The target, an Lgt1 glycosyltransferase domain-containing protein from Legionella, or one domain of it: MTYNFNPHRHVKIWLSKDKDSFLNLENRVRLVKMRDDNPEDEITFIYDSSLLSARAQLELQTFCKQYGIIAKDVRTEIIPFCATDNQQTLIALYEDEIGNLDTGGNLAAASDILRWLKPVYDSGIYSDFDI

The starting antibody Fv: VH: QVQLQQSGAELARPGASVKLSCKASGYTSSYLIISWVKQRTGQGLEWIGENDFTQSKIYHNEKFRGKATLTADKSSSTAYVQLSSLTSEDSAVYFCARTGYYGALYYWGQGTLVTVSA VL: DVLMTQTPLSLPVSLGDQASISCRSSQSLVDLIGNNFLEWYLQKPGQSPKLLIYKASNRASGVPDRFSGSGSGTDFTLKISRVEAEDLGVYYCFQTLYEPRTFGGGTKLEIK

In silico complex, binder last:
Amino acid sequence: MTYNFNPHRHVKIWLSKDKDSFLNLENRVRLVKMRDDNPEDEITFIYDSSLLSARAQLELQTFCKQYGIIAKDVRTEIIPFCATDNQQTLIALYEDEIGNLDTGGNLAAASDILRWLKPVYDSGIYSDFDI
Amino acid sequence: QVQLQQSGAELARPGASVKLSCKASGYTSSYLIISWVKQRTGQGLEWIGENDFTQSKIYHNEKFRGKATLTADKSSSTAYVQLSSLTSEDSAVYFCARTGYYGALYYWGQGTLVTVSA
Amino acid sequence: DVLMTQTPLSLPVSLGDQASISCRSSQSLVDLIGNNFLEWYLQKPGQSPKLLIYKASNRASGVPDRFSGSGSGTDFTLKISRVEAEDLGVYYCFQTLYEPRTFGGGTKLEIK
């Protein structure tokens, strides 16, 4: 894993289990607090549009624009830039986790897999919402 | 430091079109949104719309649909507004501004005067 | 469109006075998180507008602490505790919660 340390670039990841909500209210408040506490910093929010309704995607885009947060869709801004054999293996594992939620798939595991992808860790320093 | 450089003053005849530019530089984030604001002489401010370079989206005030067309060149960080079918009502200063969080217009260009005269 | 009504339209003052400018919106400017999407700008003659206040009460970088914003929902106030010559010009409120984003009509702060 290659990684450019910059303490002013932050990454949050959330894979929603509710297609109608891109992020619960508690974590929206936490993200806004990070924005307010770090007015000069770059904040990236990574999500998967395939897990969201069109309305929830619009709400996500509106929220991120209002708070100066860069929204990156796994489908359009992460997966297409992952060409190595190792990256493709990770994507296959990711797809298995999100595609089998009823039969043992796990969104937390899927989120952890995304952190190993270069387009993700190149976006900044990852932290959980409750930190 | 962020800079917004606007194109020079325009003198045009009724019925013509003009295209104004706003080039952004000196920013360090991949996040860029440029708003356009109209001000007629001695009058208030009107929001025309904005180019979201990050999402490749345009947000437009419907009042200006058909009058003002917003475009952008992401590779040069340049926003454009084209004003068509000019009338005396279009004579104004046109500002660009960088939109930040809370929708605030943190940095403004110097403005471009457009004069429409027969 | 959200109507933004500023009062007064003109505010004559003496230097050193306190000044108070009101902005009222036709719809609440509070989002689901509880933040107010209301800004204040000052435009001096011949210049571009300059951001003074965002989030209804937060001063922008470099703005003196004699400027303060308050209010929530539909009623907002900008106060200048001791007016200086450099504060003269036209003040605008601006809402950014709803599209189209809309300015108030302006309040001219001028020497009496």
């Amino acid at each position: 894993m290659t990684y450019n340390f910059n303490p002013h670039r932050h990454v949050k990841i959330w894979l929603s289990k509710d297609k109608d909500s891109f992020l619960n209210l508690e974590n929206r408040v936490r993200l806004v607090k990070m924005r307010d506490d770090n007015p000069e910093d770059e904040i990236t929010f990574i999500y998967d549009s395939s897990l969201l309704s069109a309305r929830a995607q619009l709400e996500l885009q509106t929220f991120c624009k209002q708070y100066g947060i860069i929204a990156k869709d796994v489908r359009t801004e992460i997966i297409p830039f992952c060409a190595t054999d190792n990256q493709q293996t990770l994507i296959a594992l990711y797809e298995d986790e999100i595609g089998n939620l009823d039969t043992g798939g796990n969104l937390a595991a899927a989120s952890d897999i995304l952190r190993w992808l270069k387009p993700v860790y190149d976006s900044g320093i990852y932290s959980d919402f409750d930190i | 430091q962020v800079q917004l450089q606007q194109s020079g003053a325009e003198l045009a005849r009724p019925g013509a079109s003009v295209k104004l530019s706003c080039k952004a530089s000196g920013y360090t984030s991949s996040y860029l949104i440029i708003s356009w604001v109209k001000q007629r002489t001695g009058q208030g401010l009107e929001w025309i719309g904005e180019n979201d370079f990050t999402q490749s989206k345009i947000y437009h005030n419907e009042k200006f649909r058909g009058k003002a067309t917003l475009t952008a060149d992401k590779s040069s960080s340049t926003a454009y507004v084209q004003l068509s079918s000019l009338t005396s009502e279009d004579s104004a200063v046109y500002f660009c501004a960088r939109t930040g969080y809370y929708g605030a217009l943190y940095y403004w260009g110097q403005g471009t005067l457009v004069t429409v005269s027969a | 469109d959200v109507l933004m009504t500023q009062t007064p339209l003109s505010l004559p003052v003496s230097l050193g006075d306190q000044a108070s400018i009101s902005c009222r919106s036709s719809q609440s400017l509070v989002d689901l998180i509880g933040n107010n999407f209301l800004e204040w700008y000052l435009q001096k003659p011949g210049q571009s507008p300059k951001l003074l206040i965002y989030k209804a009460s937060n001063r922008a970088s470099g703005v003196p602490d004699r400027f303060s914003g308050s209010g929530s929902g539909t009623d907002f106030t900008l106060k200048i505790s001791r007016v200086e010559a450099e504060d003269l010009g036209v003040y605008y409120c601006f809402q950014t919660l709803y599209e189209p984003r809309t300015f108030g009509g302006g309040t001219k702060l001028e020497i009496k």

The site comprised two helical stretches, around Arg28 to Asp36 and Gln61 to Tyr67, with adjoining loops and the strand residues Glu42 and Ile70. Antibody residues are labelled heavy or light, and all others belong to the target; numbering is sequential along each chain. Each variant was built on the best design so far, called the template. All structures and outcomes were computed, not measured.

## Heavy Y31F + light E99L

Heavy Tyr31 hydrogen-bonded to the Lys65 backbone and lay against Gly68 and Ile70, while light Glu99 formed a salt bridge with Lys65. Modelled with the target, this variant was seemingly a weaker binder. Heavy Phe31 kept only Gly68, light Leu99 made no lasting contact, and heavy Ser29 lost its bond to Glu42. Removing two polar partners of Lys65 together may explain the decline.

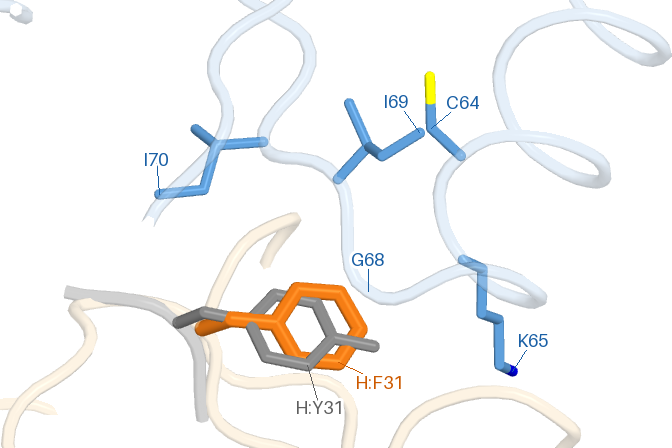
Heavy Y31F near Lys65, Gly68 and Ile70, with the old side chain gray, the new one orange and target residues blue. Throughout, dashed lines are the polar contacts of just the one model drawn; the text counts only contacts that most of the models share.

## Heavy E50Q + light E99K

Both glutamates formed salt bridges with Lys65. The pair of mutations was a large predicted loss for binding. The antibody could not be placed reliably, perhaps because neutralizing one charge and reversing the other made the surroundings of Lys65 too positive.

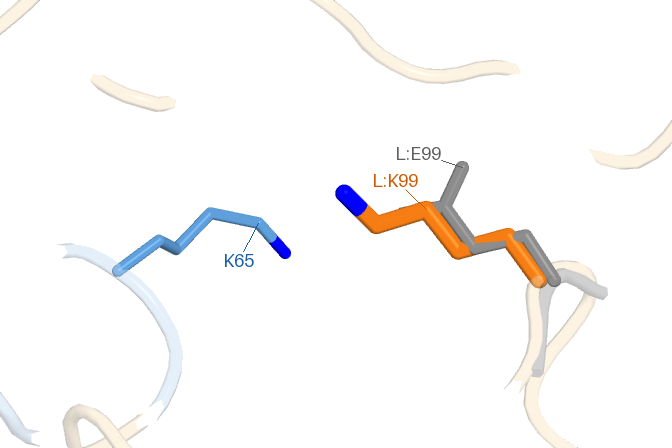
Light E99K beside Lys65, with the variant superimposed on the template's pose.

## Heavy S30L + light T96P

Heavy Ser30 made a backbone hydrogen bond with Glu42; light Thr96 had no consistent contact. With these mutations, predicted binding appeared diminished. Heavy Leu30 only grazed Glu42, light Pro96 stayed clear of the target, and heavy Ser29 and Tyr31 lost their hydrogen bonds. Leucine may have displaced CDR-H1, though proline could also have distorted CDR-L3.

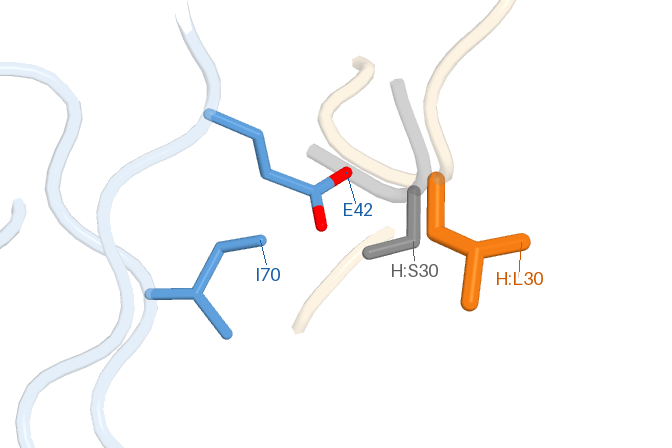
Heavy S30L with Glu42 and Ile70.

## Heavy D52N + heavy T54N + light F37V

Heavy Asp52 and Thr54 brushed Lys65 and Ile70, respectively, while light Phe37 rested on Gln66 and Tyr67. The combination was predicted to impair binding severely. Heavy Asn52 lost contact, heavy Asn54 still brushed Ile70, and light Val37 scarcely reached Gln66. Heavy Ser29 and Ser30 lost their Glu42 bonds, and light Leu32 replaced light Ile33 against Arg28. Losing the ring beside Tyr67 was a plausible cause, though not tested alone.

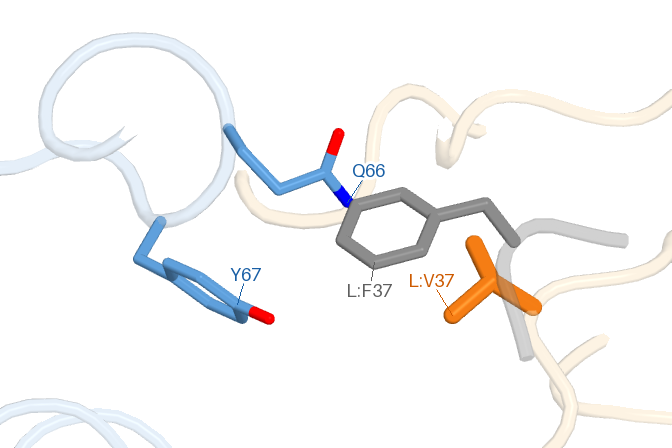
Light F37V with Gln66 and Tyr67.

## Heavy Y101L + heavy G103A

Heavy Tyr101 lay across Arg35, Pro39 and Tyr67, and heavy Gly103 skimmed Gln66. Put simply, the modelled antibody now stuck less tightly. Heavy Leu101 retained Arg35 and Pro39, and heavy Ala103 still skimmed Gln66. Light Thr96 gained a backbone bond with Gln66, while heavy Ser29 lost its Glu42 bond. The new side chains may have offered too little in exchange for the Tyr67 contact.

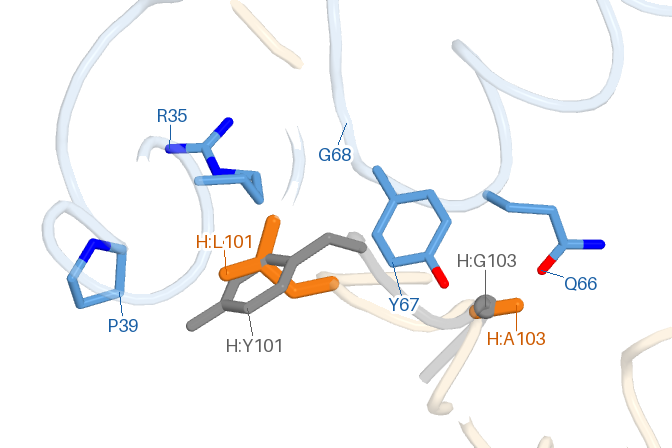
Heavy Y101L + heavy G103A with Arg35, Pro39, Gln66 and Tyr67.

## Heavy Y31E + heavy Y59E + heavy Y102H

Heavy Tyr31 and Tyr59 both met Lys65, while heavy Tyr102 leaned on Tyr67 and hydrogen-bonded to Asp36 and the Gln66 backbone. Versus the template, this variant was predicted to be by far the weaker binder. No dependable pose emerged; replacing three tyrosines probably stripped away too much contact surface.

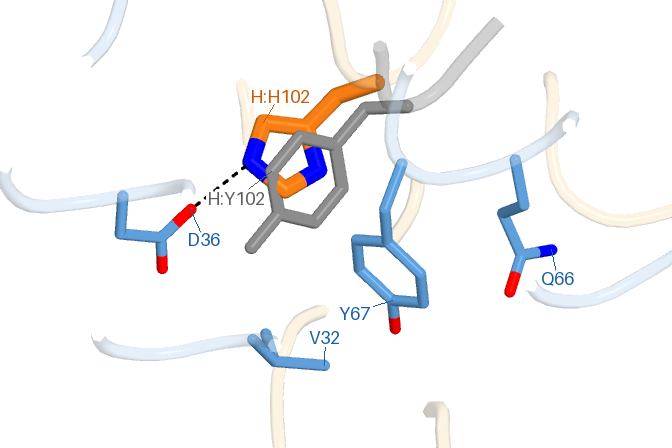
Heavy Y102H with Val32, Asp36, Gln66 and Tyr67.

## Heavy S29N

In the template, still the starting design, heavy Ser29 hydrogen-bonded to Glu42. In the modelled complex, the variant was seemingly a stronger binder, and it became the template. Heavy Asn29 nestled against Glu42 without that bond. Its larger amide may have fitted better, although the contacts did not clearly explain the gain.

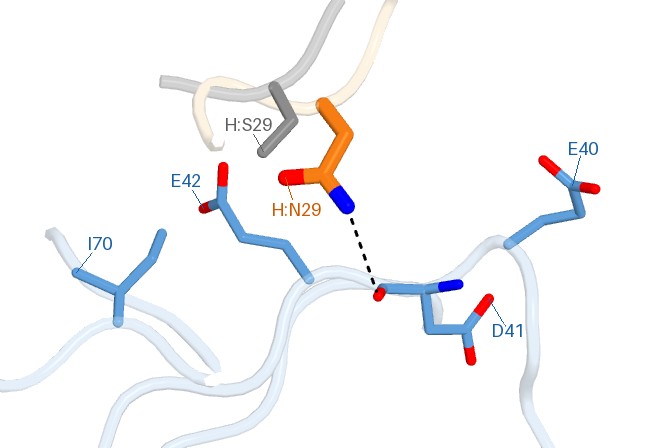
Heavy S29N with Glu40, Asp41 and Glu42.

## Heavy S30N + light L32D + light R101F

Heavy Ser30 now bonded to Glu42 through backbone and side chain, light Leu32 grazed Leu25, and light Arg101 sat near the similarly charged Lys65. The set was a computed gain for binding and was carried forward. Heavy Asn30 kept the bonds and added packing, light Asp32 formed a salt bridge with Arg28, and light Phe101 lightly touched Lys65. Relief of charge repulsion may have helped, but the contributions could not be separated.

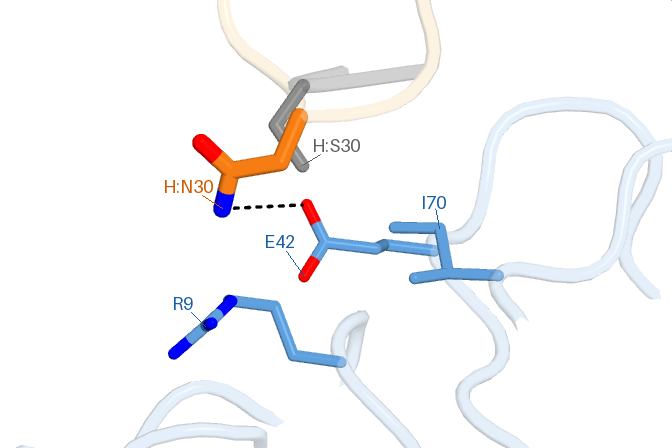
Heavy S30N with Arg9, Glu42 and Ile70.

## Heavy G100L + light D32V

Heavy Gly100 had no stable contact, and light Asp32 paired with Arg28. With both mutated, predicted binding appeared unaffected, so the template stayed. Heavy Leu100 just reached Gly68, and light Val32 brushed Leu25. Either the lost salt bridge was worth little or the leucine compensated.

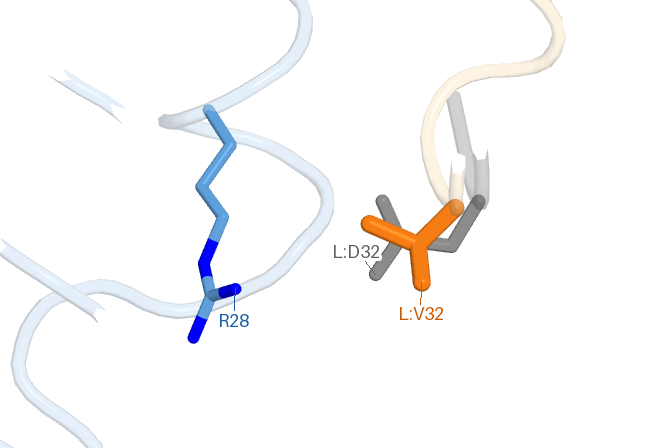
Light D32V with Arg28.

## Heavy Y59F

Heavy Tyr59 lay against Lys65. By the prediction, this mutation probably made no difference to binding, and it was not kept. Heavy Phe59 made the same contact, suggesting that the hydroxyl was dispensable.

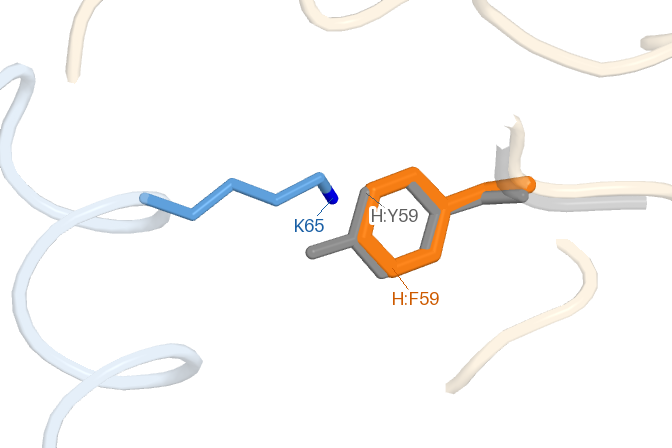
Heavy Y59F with Lys65.

## Heavy Y101R + heavy G103N

Heavy Tyr101 still covered Arg35, Pro39 and Tyr67, with heavy Gly103 at the edge of Gln66. In short, the antibody was predicted to stick more tightly, and both mutations entered the template. Heavy Arg101 kept Arg35 and Pro39 and hydrogen-bonded to the Pro39 backbone. Heavy Asn103 bonded to Lys65, which lost its salt bridge with light Glu99. Unlike leucine and alanine, these side chains supplied hydrogen bonds, which plausibly outweighed the lost contacts.

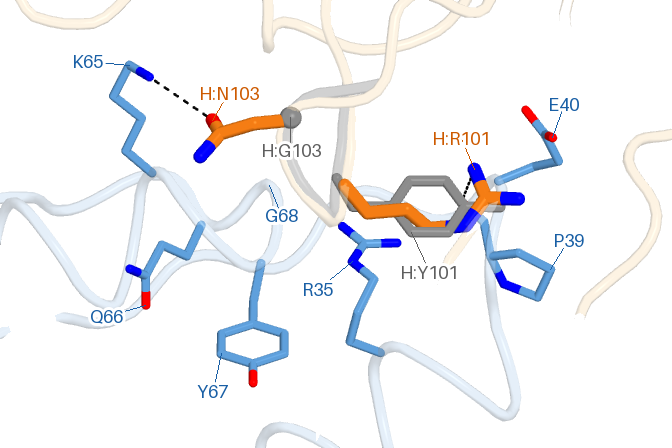
Heavy Y101R + heavy G103N with Arg35, Pro39, Lys65 and Tyr67.

## Heavy D52Y

Heavy Asp52 made only glancing contact with Lys65. Against the template, the variant was predicted to be about as good a binder, and it was set aside. Heavy Tyr52 skirted Lys65, Ile69 and Ile70, apparently too loosely for its ring to help.

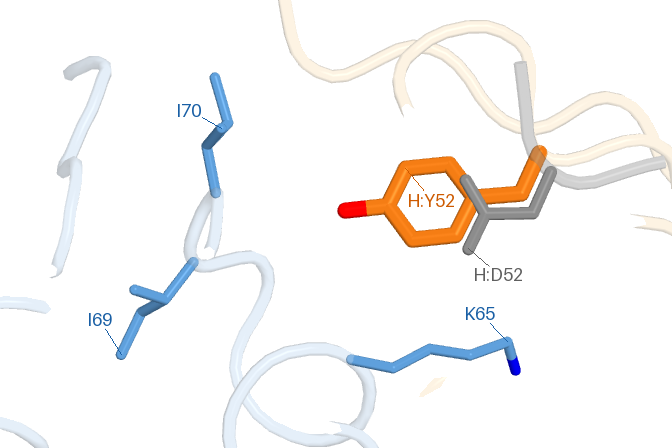
Heavy D52Y with Lys65, Ile69 and Ile70.

## Heavy N30T + light N58S

Heavy Asn30 bonded to and pressed against Glu42; light Asn58 had no regular contact. As modelled, this variant seemed no different as a binder, and the template stood. Light Ser58 remained uninvolved, while heavy Thr30 lost the packing but kept the hydrogen bonds, which probably mattered more.

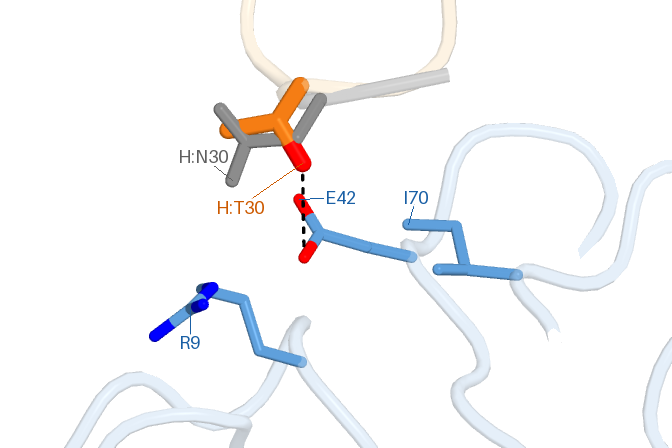
Heavy N30T with Arg9, Glu42 and Ile70.

## Heavy T54I + heavy Y102R

Heavy Thr54 now rested on Ile70, and heavy Tyr102 engaged Asp36, Gln66 and Tyr67. The pair was a large computed loss for binding and was discarded. Heavy Ile54 hardly met Ile70, while heavy Arg102 moved to Pro39 and a salt bridge with Glu40. Heavy Arg101 gained Glu40 and heavy Asn103 gained Gln66, but heavy Asn30 lost Glu42 entirely. The interface apparently shifted, possibly for want of the tyrosine anchor.

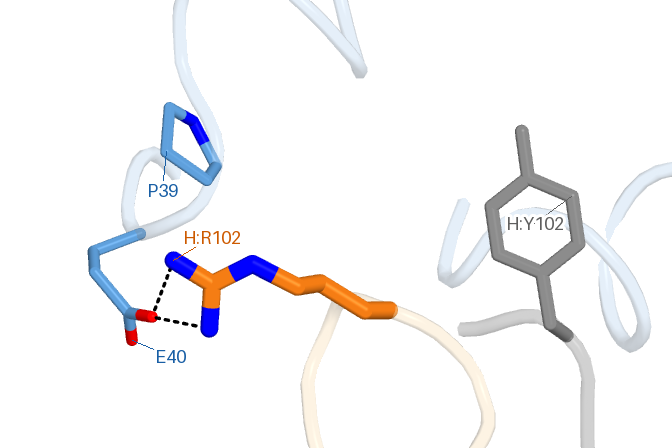
Heavy Y102R with Pro39 and Glu40, with the template superimposed on the variant's pose.

## What the predictions favored

The best design carried heavy S29N + S30N + Y101R + G103N and light L32D + R101F: VH: QVQLQQSGAELARPGASVKLSCKASGYTNNYLIISWVKQRTGQGLEWIGENDFTQSKIYHNEKFRGKATLTADKSSSTAYVQLSSLTSEDSAVYFCARTGRYNALYYWGQGTLVTVSA VL: DVLMTQTPLSLPVSLGDQASISCRSSQSLVDDIGNNFLEWYLQKPGQSPKLLIYKASNRASGVPDRFSGSGSGTDFTLKISRVEAEDLGVYYCFQTLYEPFTFGGGTKLEIK

It was predicted to bind far better than the start, with a confidently modelled interface.

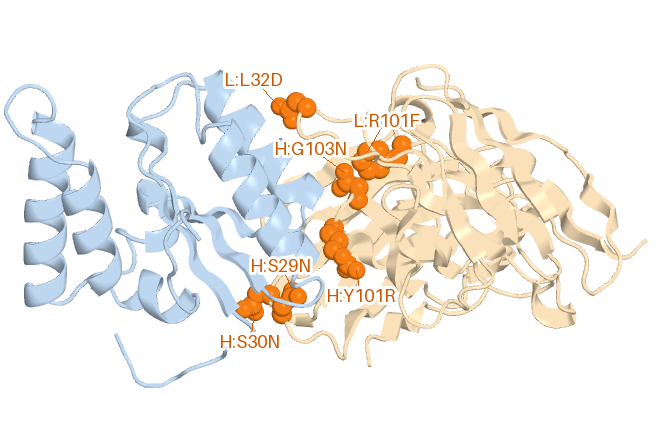
The final complex, with the target pale blue, the antibody pale orange and mutated side chains as orange spheres.

The predictions favored surrounding Lys65 with acidic or polar partners, such as heavy Glu50 and Asn103, alongside heavy Tyr31 and either tyrosine or phenylalanine at heavy 59. Glu42 was best served by asparagine at heavy 29 and a small polar residue at heavy 30. Around Tyr67, the better designs kept the aromatic heavy Tyr102 and light Phe37, while heavy 101 suited a long side chain able to pack and donate a hydrogen bond. The changes to avoid, all seen only in combinations, were added positive charge near Lys65, leucine at heavy 30, and loss of the rings at heavy 102 and light 37.